Student: What surface of ketosteroid isomerase does this minibinder cover?

The target sequence: MTAYETPEDAEDAYYDAIDESDLEKMMSVWSDASQTVCLLPMQPMQHGKQAIRGMWQAMLNPSMRVDITVNHLQWSNFGEIAIHVVEESVLVPAMGERQPPIYATNIFHKVDDGWRMLMHLNSPAPPPEGMMPPGMPGQ

The starting binder: EEYERRQRERLARLEELARQYEAAGNDKEENERIIRQFFETLRKMYRAAKAMYGEGSAAGQAVFFVLLDVIRIITATNARRMQQ

Modelled complex:
Amino acid sequence: MTAYETPEDAEDAYYDAIDESDLEKMMSVWSDASQTVCLLPMQPMQHGKQAIRGMWQAMLNPSMRVDITVNHLQWSNFGEIAIHVVEESVLVPAMGERQPPIYATNIFHKVDDGWRMLMHLNSPAPPPEGMMPPGMPGQ
Amino acid sequence: EEYERRQRERLARLEELARQYEAAGNDKEENERIIRQFFETLRKMYRAAKAMYGEGSAAGQAVFFVLLDVIRIITATNARRMQQ
């Protein structure tokens, strides 16, 4: 049984599991709570630990290794709930180039033996400079 | 002109690779070969966008979304194979 003493420890294990293609480490990060949610870019939302495992099992592949650099934009701690807003900057070694960042919200809760991830939610990055949303004045 | 033509050709290559990946079944060596070809093609697309329009450009972002779509296709295919 893995004890994550801080939300940061659980978060580090989440990204390490991706870098290492380590399904069991990934699943050790997730809470047993029925409220767990994982939403990755362009993937269906997964509800619950069983669905989250299935998705990571299909995605974690030595031929599709990725390295994610995380830049924290906001840290919030409410005692038994922690919320981190981050930028994820993806490197796929086979491509050799770091990709533009995307946002993520990582939510953790405290359980008897430490901290566990409740939610991981990716959101799109802002549009590139020079693109205007529909209906915005161009002056 | 030349940039857009080459990028369209690379997109067509990625579509062909997706068909090959879906057809390959459980042949581990063939699957790994196809995945390498996906990423080599994506690398060419990203380098071209970076060379033409610079880092952080709309063109680079568009290639990033193509990368995400390739990952989605591979993941969905892998999931189907695990449920067989």
């Amino acid at each position: 049984m893995t004890a994550y003493e801080t939300p940061e420890d659980a978060e580090d294990a989440y990204y390490d599991a991706i870098d290492e293609s380590d399904l069991e480490k990934m699943m050790s990060v997730w809470s047993d709570a029925s409220q767990t949610v994982c939403l990755l870019p362009m993937q269906p939302m997964q509800h619950g630990k069983q669905a989250i495992r299935g998705m990571w099992q299909a995605m974690l592949n030595p031929s599709m290794r990725v390295d994610i650099t995380v830049n924290h934009l906001q840290w919030s701690n409410f005692g038994e709930i922690a919320i981190h807003v981050v930028e994820e900057s993806v490197l796929v070694p086979a491509m050799g180039e770091r990709q533009p960042p995307i946002y993520a919200t990582n939510i953790f809760h405290k359980v008897d033996d430490g901290w566990r991830m409740l939610m991981h939610l990716n959101s799109p990055a802002p549009p590139p400079e020079g693109m205007m949303p529909p209906g915005m004045p161009g002056q | 002109e030349e940039y857009e033509r080459r990028q369209r050709e690379r997109l067509a290559r990625l579509e062909e690779l997706a068909r090959q990946y879906e057809a390959a079944g459980n042949d581990k060596e063939e699957n790994e070969r196809i995945i390498r070809q996906f990423f080599e093609t994506l690398r060419k697309m990203y380098r071209a966008a970076k060379a033409m329009y610079g880092e952080g450009s709309a063109a680079g972002q568009a290639v990033f979304f193509v990368l995400l779509d390739v990952i989605r296709i591979i993941t969905a295919t892998n999931a189907r194979r695990m449920q067989q």

Tutor: Mostly loops rich in methionine and proline, plus a short stretch of helix. The binder meets them with its second and third helices. All structures and binding changes here are computed by a model, not measured. Each candidate is built on the best design so far, the incumbent, and compared with it.

Student: What does the swap p.Gln61Tyr do?

Tutor: It is expected to enhance affinity greatly, and is carried forward. On the binder's third helix, Gln61 rests against target Pro100 and Pro128. Tyrosine keeps both, adds target Pro127 and Met131, and hydrogen-bonds to the backbone of Pro126. Aromatic rings stack well on prolines, which probably contributes.

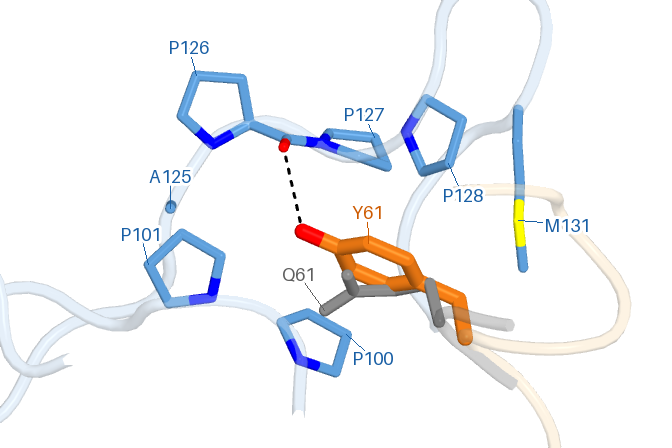
The swap p.Gln61Tyr, old side chain gray and new orange, with target residues including Pro100, Pro127 and Pro128 in blue. Throughout, dashed lines are the polar contacts of just the one model drawn; a bond that most other predictions lack is treated as absent in the text.

Student: And p.Leu68Tyr, on the same helix?

Tutor: This candidate is expected to be a much weaker binder, so leucine stays. Tyrosine retains target Pro41 and Met42 and hydrogen-bonds to Gln99, but binder Phe64 loses target Ile102. The larger ring may crowd its present neighbours.

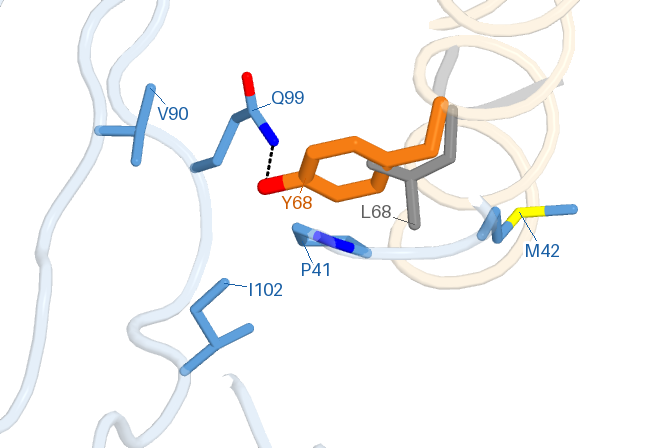
The swap p.Leu68Tyr with target Pro41, Met42, Gln99 and Ile102.

Student: How about p.Arg47Tyr/p.Ile74Leu/p.Asn78Gln?

Tutor: Together they are expected to reduce affinity sharply, and are dropped. In the incumbent, Arg47 forms a salt bridge with target Glu97, Ile74 touches target Met64, and Asn78 hydrogen-bonds to the backbone of target Ala58. The candidate cannot be placed reliably on the target, so no swap can be singled out.

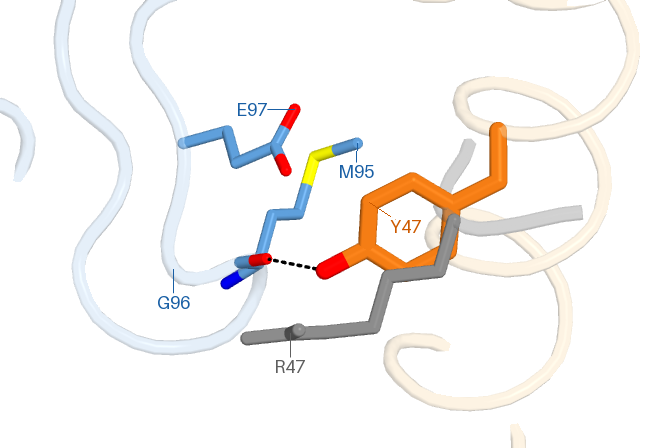
The swap p.Arg47Tyr with target Met95, Gly96 and Glu97.

Student: What happens with p.Thr75Asp?

Tutor: A far weaker binder is expected, and the incumbent stands. Binder Thr75 lies against Ala58 and Met59 on the target's helix. Aspartate's contacts are uncertain, but burying a charge on that nonpolar patch is probably costly.

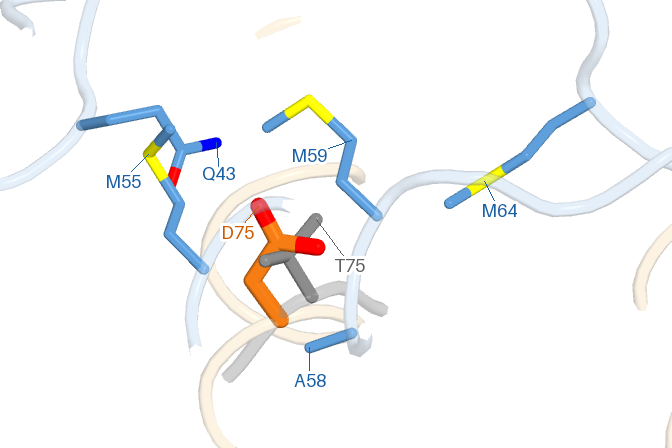
The swap p.Thr75Asp, laid onto the incumbent's pose, with target Met55, Ala58 and Met59.

Student: And p.Arg43Lys/p.Tyr46His/p.Phe65Ala?

Tutor: This set is expected to reduce affinity and is not kept. On the second helix, Lys43 meets target Met95 as arginine does. His46 stays against target Glu97 and hydrogen-bonds to it, giving up tyrosine's bond to the backbone of target Arg98. Binder position 65 only grazes target Met42 either way. The cost may lie partly elsewhere: binder Arg47 loses its salt bridge, and Tyr61 loses target Met131.

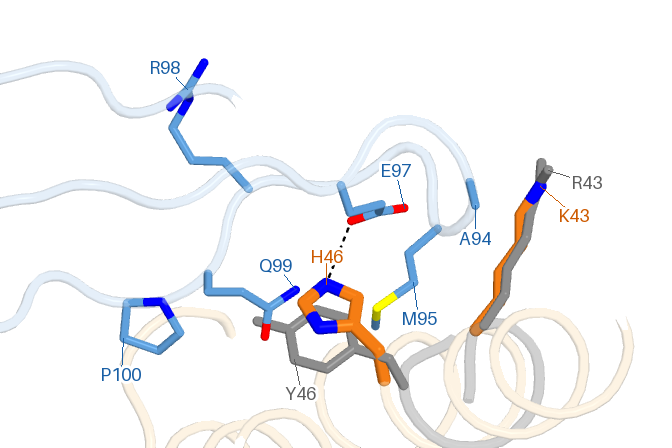
The swaps p.Arg43Lys/p.Tyr46His with target Met95, Glu97 and Arg98.

Student: What about p.Arg72Glu?

Tutor: It is expected to be a weaker binder, so arginine remains. Arg72 skims target Met42 and Gln43, while glutamate settles against Gln43. Binder Tyr46 gains target Pro100, binder Ile71 gains target Met64, and binder Tyr61 trades target Met131 for Ala125. These contacts don't readily explain the decline.

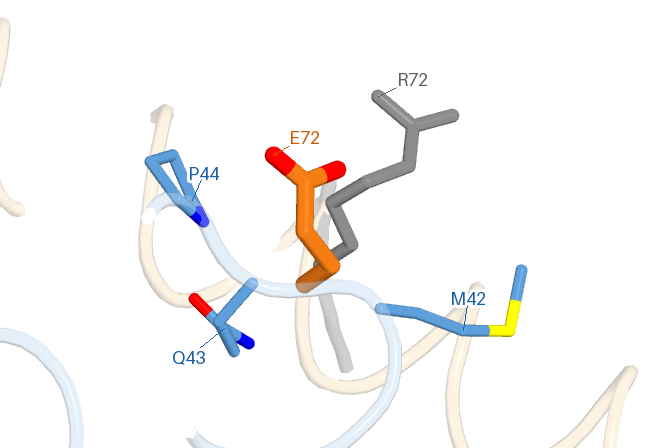
The swap p.Arg72Glu with target Met42, Gln43 and Pro44.

Student: How does p.Ser57Asn/p.Phe65Pro/p.Asp69Ser fare?

Tutor: It is expected to reduce affinity greatly and is set aside. In the incumbent, loop residue Ser57 brushes target Pro128, while Asp69 and, faintly, Phe65 touch target Met42. No dependable complex emerges for the candidate. Proline may disrupt the third helix, though its effect isn't isolated.

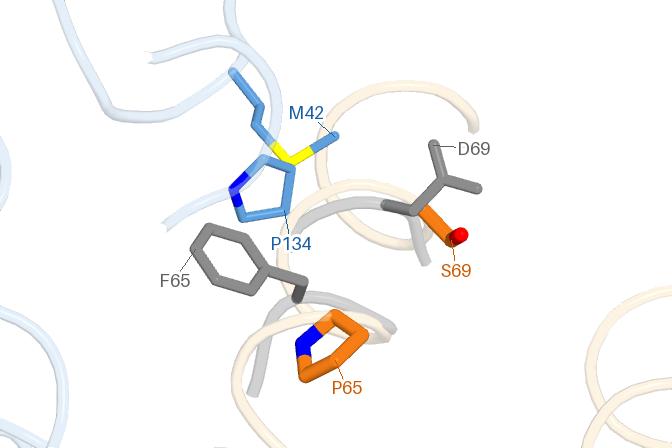
The swaps p.Phe65Pro/p.Asp69Ser, laid onto the incumbent's pose, with target Met42 and Pro134.

Student: And p.Ile35Lys/p.Phe39Arg/p.Phe65Asp?

Tutor: That is expected to be a much weaker binder, leaving the incumbent in place. Binder Ile35 contacts target Ser63, and Phe39 nestles among target Met64, Val92, Ala94 and Met95. The new arrangement is unresolved, but each swap turns a hydrophobic side chain into a charged one, plausibly a poor match for such greasy surroundings.

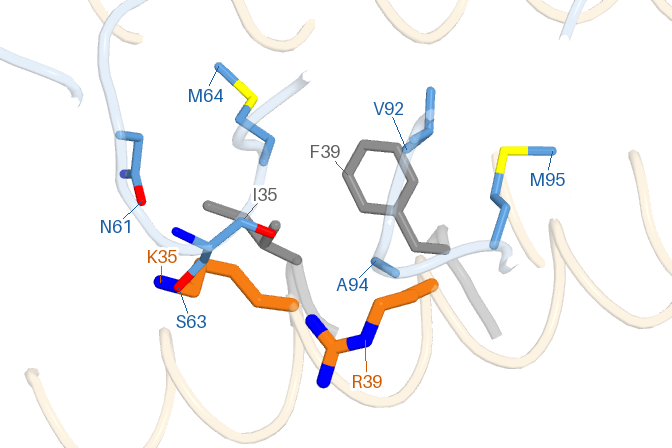
The swaps p.Ile35Lys/p.Phe39Arg, laid onto the incumbent's pose, with target Ser63, Met64, Val92 and Met95.

Student: What of p.Phe39Ile/p.Phe64Met/p.Thr75Phe?

Tutor: These are expected to reduce affinity steeply, and none is kept. They alter Phe39's hydrophobic seat, Phe64's site against target Gln99, Pro100 and Ile102, and Thr75's fit against the target helix. With no trustworthy placement, I can only infer that shape matters as well as hydrophobicity.

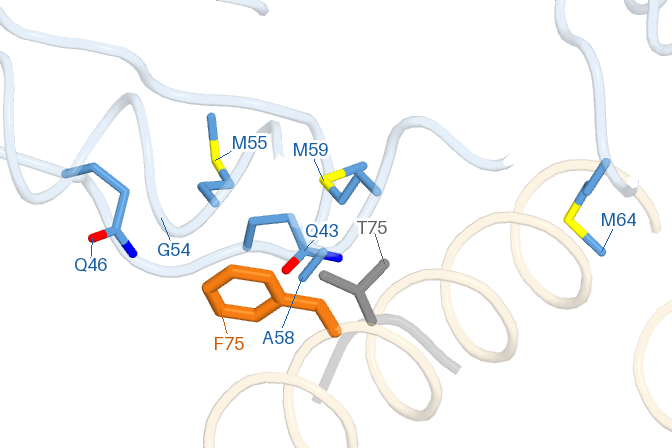
The swap p.Thr75Phe with target Met55, Ala58 and Met59.

Student: And p.Glu1Ser/p.Phe64Ser/p.Ala79Met?

Tutor: This candidate is expected to be a stronger binder and becomes the incumbent. Binder position 1 has no lasting contact either way. Ser64 keeps target Pro100, gives up Ile102 and hydrogen-bonds to Gln99. Where Ala79 scarcely reaches target Ala58, methionine lies against both it and Met55. Binder Met82 also gains target Gly54, and Thr75 trades target Ala58 for Gln43. Fuller coverage of the target helix may help, as may the hydrogen bond, but the credit can't be divided.

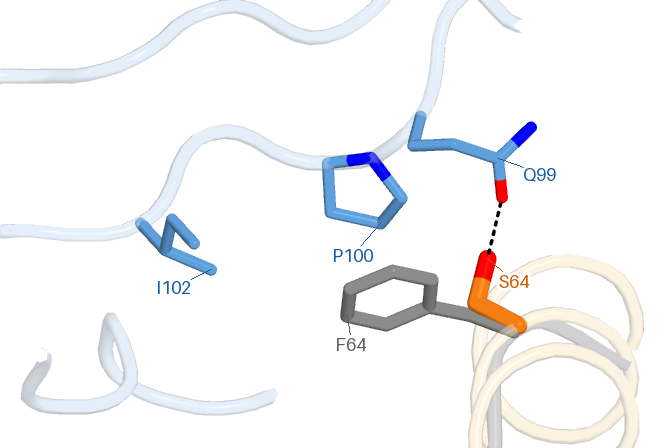
The swap p.Phe64Ser with target Gln99, Pro100 and Ile102.

Student: What does p.Leu42Asp/p.Asp69Pro/p.Ile74Met give?

Tutor: A far weaker binder is expected, so the incumbent holds. Binder Leu42, Asp69 and Ile74 contact target Met95, Met42 and Met64 respectively; where their replacements sit is unclear. A charge beside methionine and a proline within a helix are both plausible liabilities.

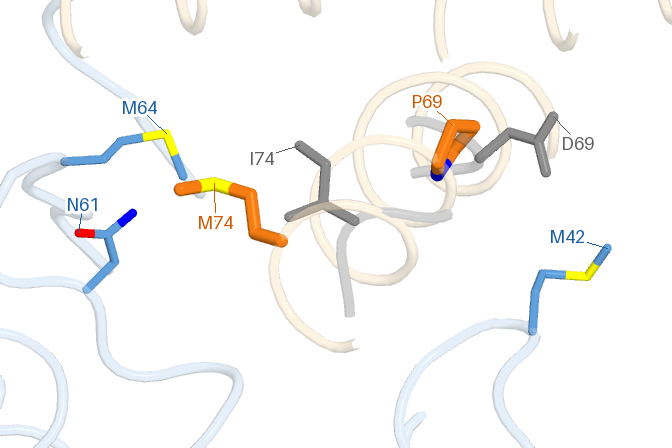
The swaps p.Asp69Pro/p.Ile74Met with target Met42, Asn61 and Met64.

Student: How about p.Ile74Trp/p.Thr75Met/p.Met82Tyr?

Tutor: They are expected to reduce affinity greatly and are discarded. Trp74 adds target Met59 and Asn61 to the existing Met64 contact, and Met75 adds target Met55 and Ala58. However, Tyr82 keeps only target Gln57, losing Gly54 and Ala58, and binder Leu68 loses target Pro41. Perhaps the combined bulk shifts the third helix.

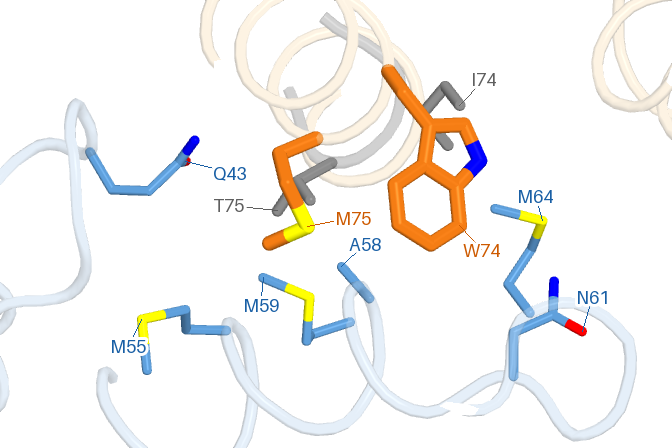
The swaps p.Ile74Trp/p.Thr75Met with target Met55, Met59, Asn61 and Met64.

Student: And p.Tyr46Thr/p.Gly60Val/p.Leu68Tyr?

Tutor: This combination is expected to enhance affinity, and all three carry forward. Thr46 keeps target Glu97 but gives up Met95 and Gln99. Val60 reaches target Pro100, where glycine has no steady contact. Tyr68, like leucine, lies against target Pro41 and Met42. Binder Arg47, Tyr61 and Arg72 gain packing against target Glu97, Pro126 and Met42 respectively, while binder Ser64 loses its hydrogen bond.

Student: Why does p.Leu68Tyr appear in two such different outcomes?

Tutor: Its surroundings differ. With binder Phe64 and Tyr46 replaced by smaller residues, the ring may have room. Alternatively, the accompanying swaps may outweigh a cost it still carries.

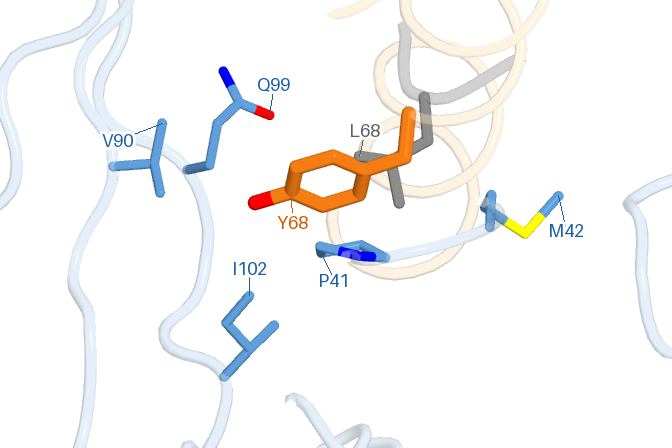
The swap p.Leu68Tyr with target Pro41, Met42, Val90 and Gln99.

Student: What happens with p.Arg47Lys/p.Lys50Tyr/p.Val63Ile?

Tutor: It is expected to be a much weaker binder and is not adopted. Binder Arg47 and Lys50 both form salt bridges with target Glu97. Lys47 has no stable contact, and Tyr50, though touching Glu97 and hydrogen-bonding to the backbone of target Arg98, is uncharged. Ile63 adds only a glancing touch on target Met136. Losing the charge pairing is a likely cause.

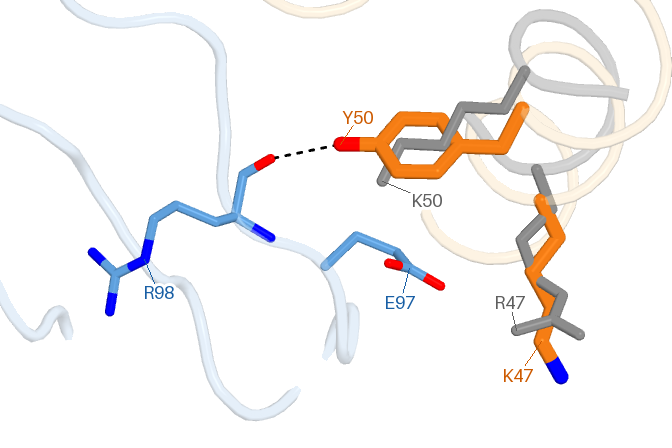
The swaps p.Arg47Lys/p.Lys50Tyr with target Glu97 and Arg98.

Student: And p.Ala62Leu/p.Arg72Gln/p.Asn78Ser?

Tutor: These are expected to reduce affinity sharply, so the incumbent stays. Leu62 meets target Met131, where alanine skims Met132 and Met136, and Gln72 retains target Met42 and Gln43. The shorter Ser78 loses the hydrogen bond to target Ala58's backbone. Binder Ala58, Phe65 and Ile71 gain contacts, while Arg47 and Met79 lose some packing. The missing bond may matter, but it isn't tested alone.

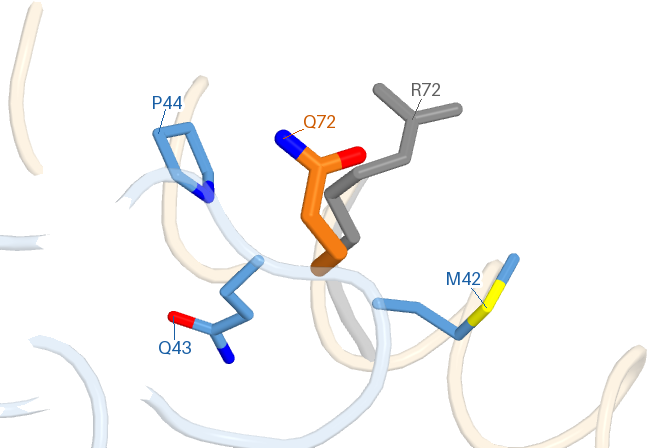
The swap p.Arg72Gln with target Met42, Gln43 and Pro44.

Student: What about p.Thr75Val?

Tutor: It is expected to leave affinity about the same, and threonine stays. Valine keeps target Met59 and adds Gln43, while binder Arg72 loses Gln43 and Met79 loses target Ala58. The two side chains are similar in shape, so the hydroxyl seems dispensable.

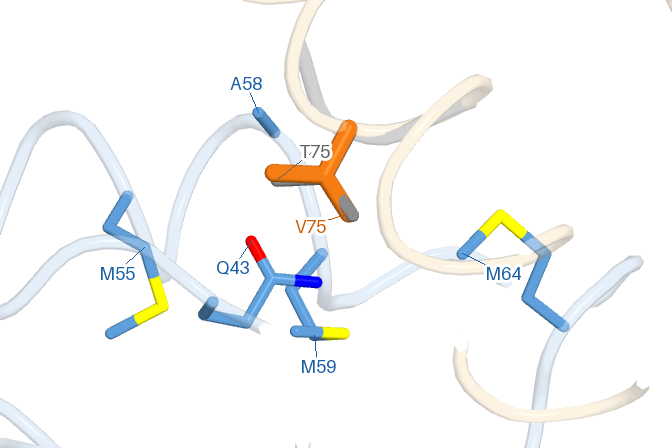
The swap p.Thr75Val with target Gln43, Ala58 and Met59.

Student: Which design is best overall?

Tutor: The one carrying p.Glu1Ser/p.Tyr46Thr/p.Gly60Val/p.Gln61Tyr/p.Phe64Ser/p.Leu68Tyr/p.Ala79Met, expected to be a far stronger binder than the start.

Its sequence: SEYERRQRERLARLEELARQYEAAGNDKEENERIIRQFFETLRKMTRAAKAMYGEGSAAVYAVSFVLYDVIRIITATNMRRMQQ

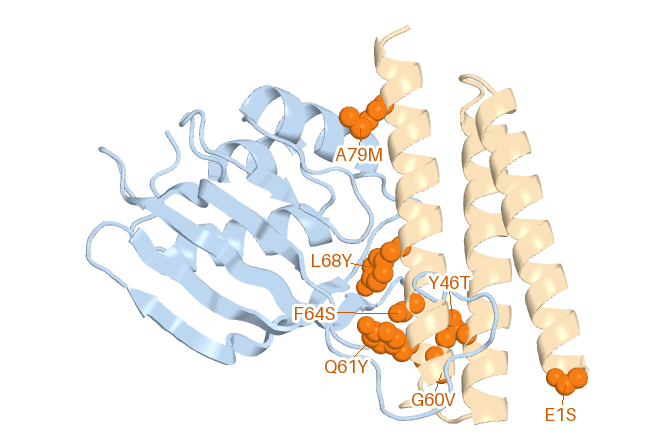
The whole final complex, target pale blue and binder pale orange, with side chains that differ from the start as orange spheres.

Student: So what does this target want from a binder?

Tutor: Most clearly, the predictions favor tyrosine at binder position 61, against the target's Pro126 to Pro128, and a small, uncharged, branched residue at 75, against target Met59. They also prefer arginine to glutamate at 72.

Grouped swaps suggest the rest less firmly: hydrophobic Phe39, Leu42, Ile74, Met79 and Met82 over the target's methionine-rich surface, positive Arg47 and Lys50 beside target Glu97, and Asn78 bonding to the backbone of target Ala58. Binder Tyr68 is favored only in a design that also has Val60 and small residues at 46 and 64.

The predictions argue against new charges on nonpolar patches, prolines within the third helix, and enlarging positions 74, 75 and 82 together.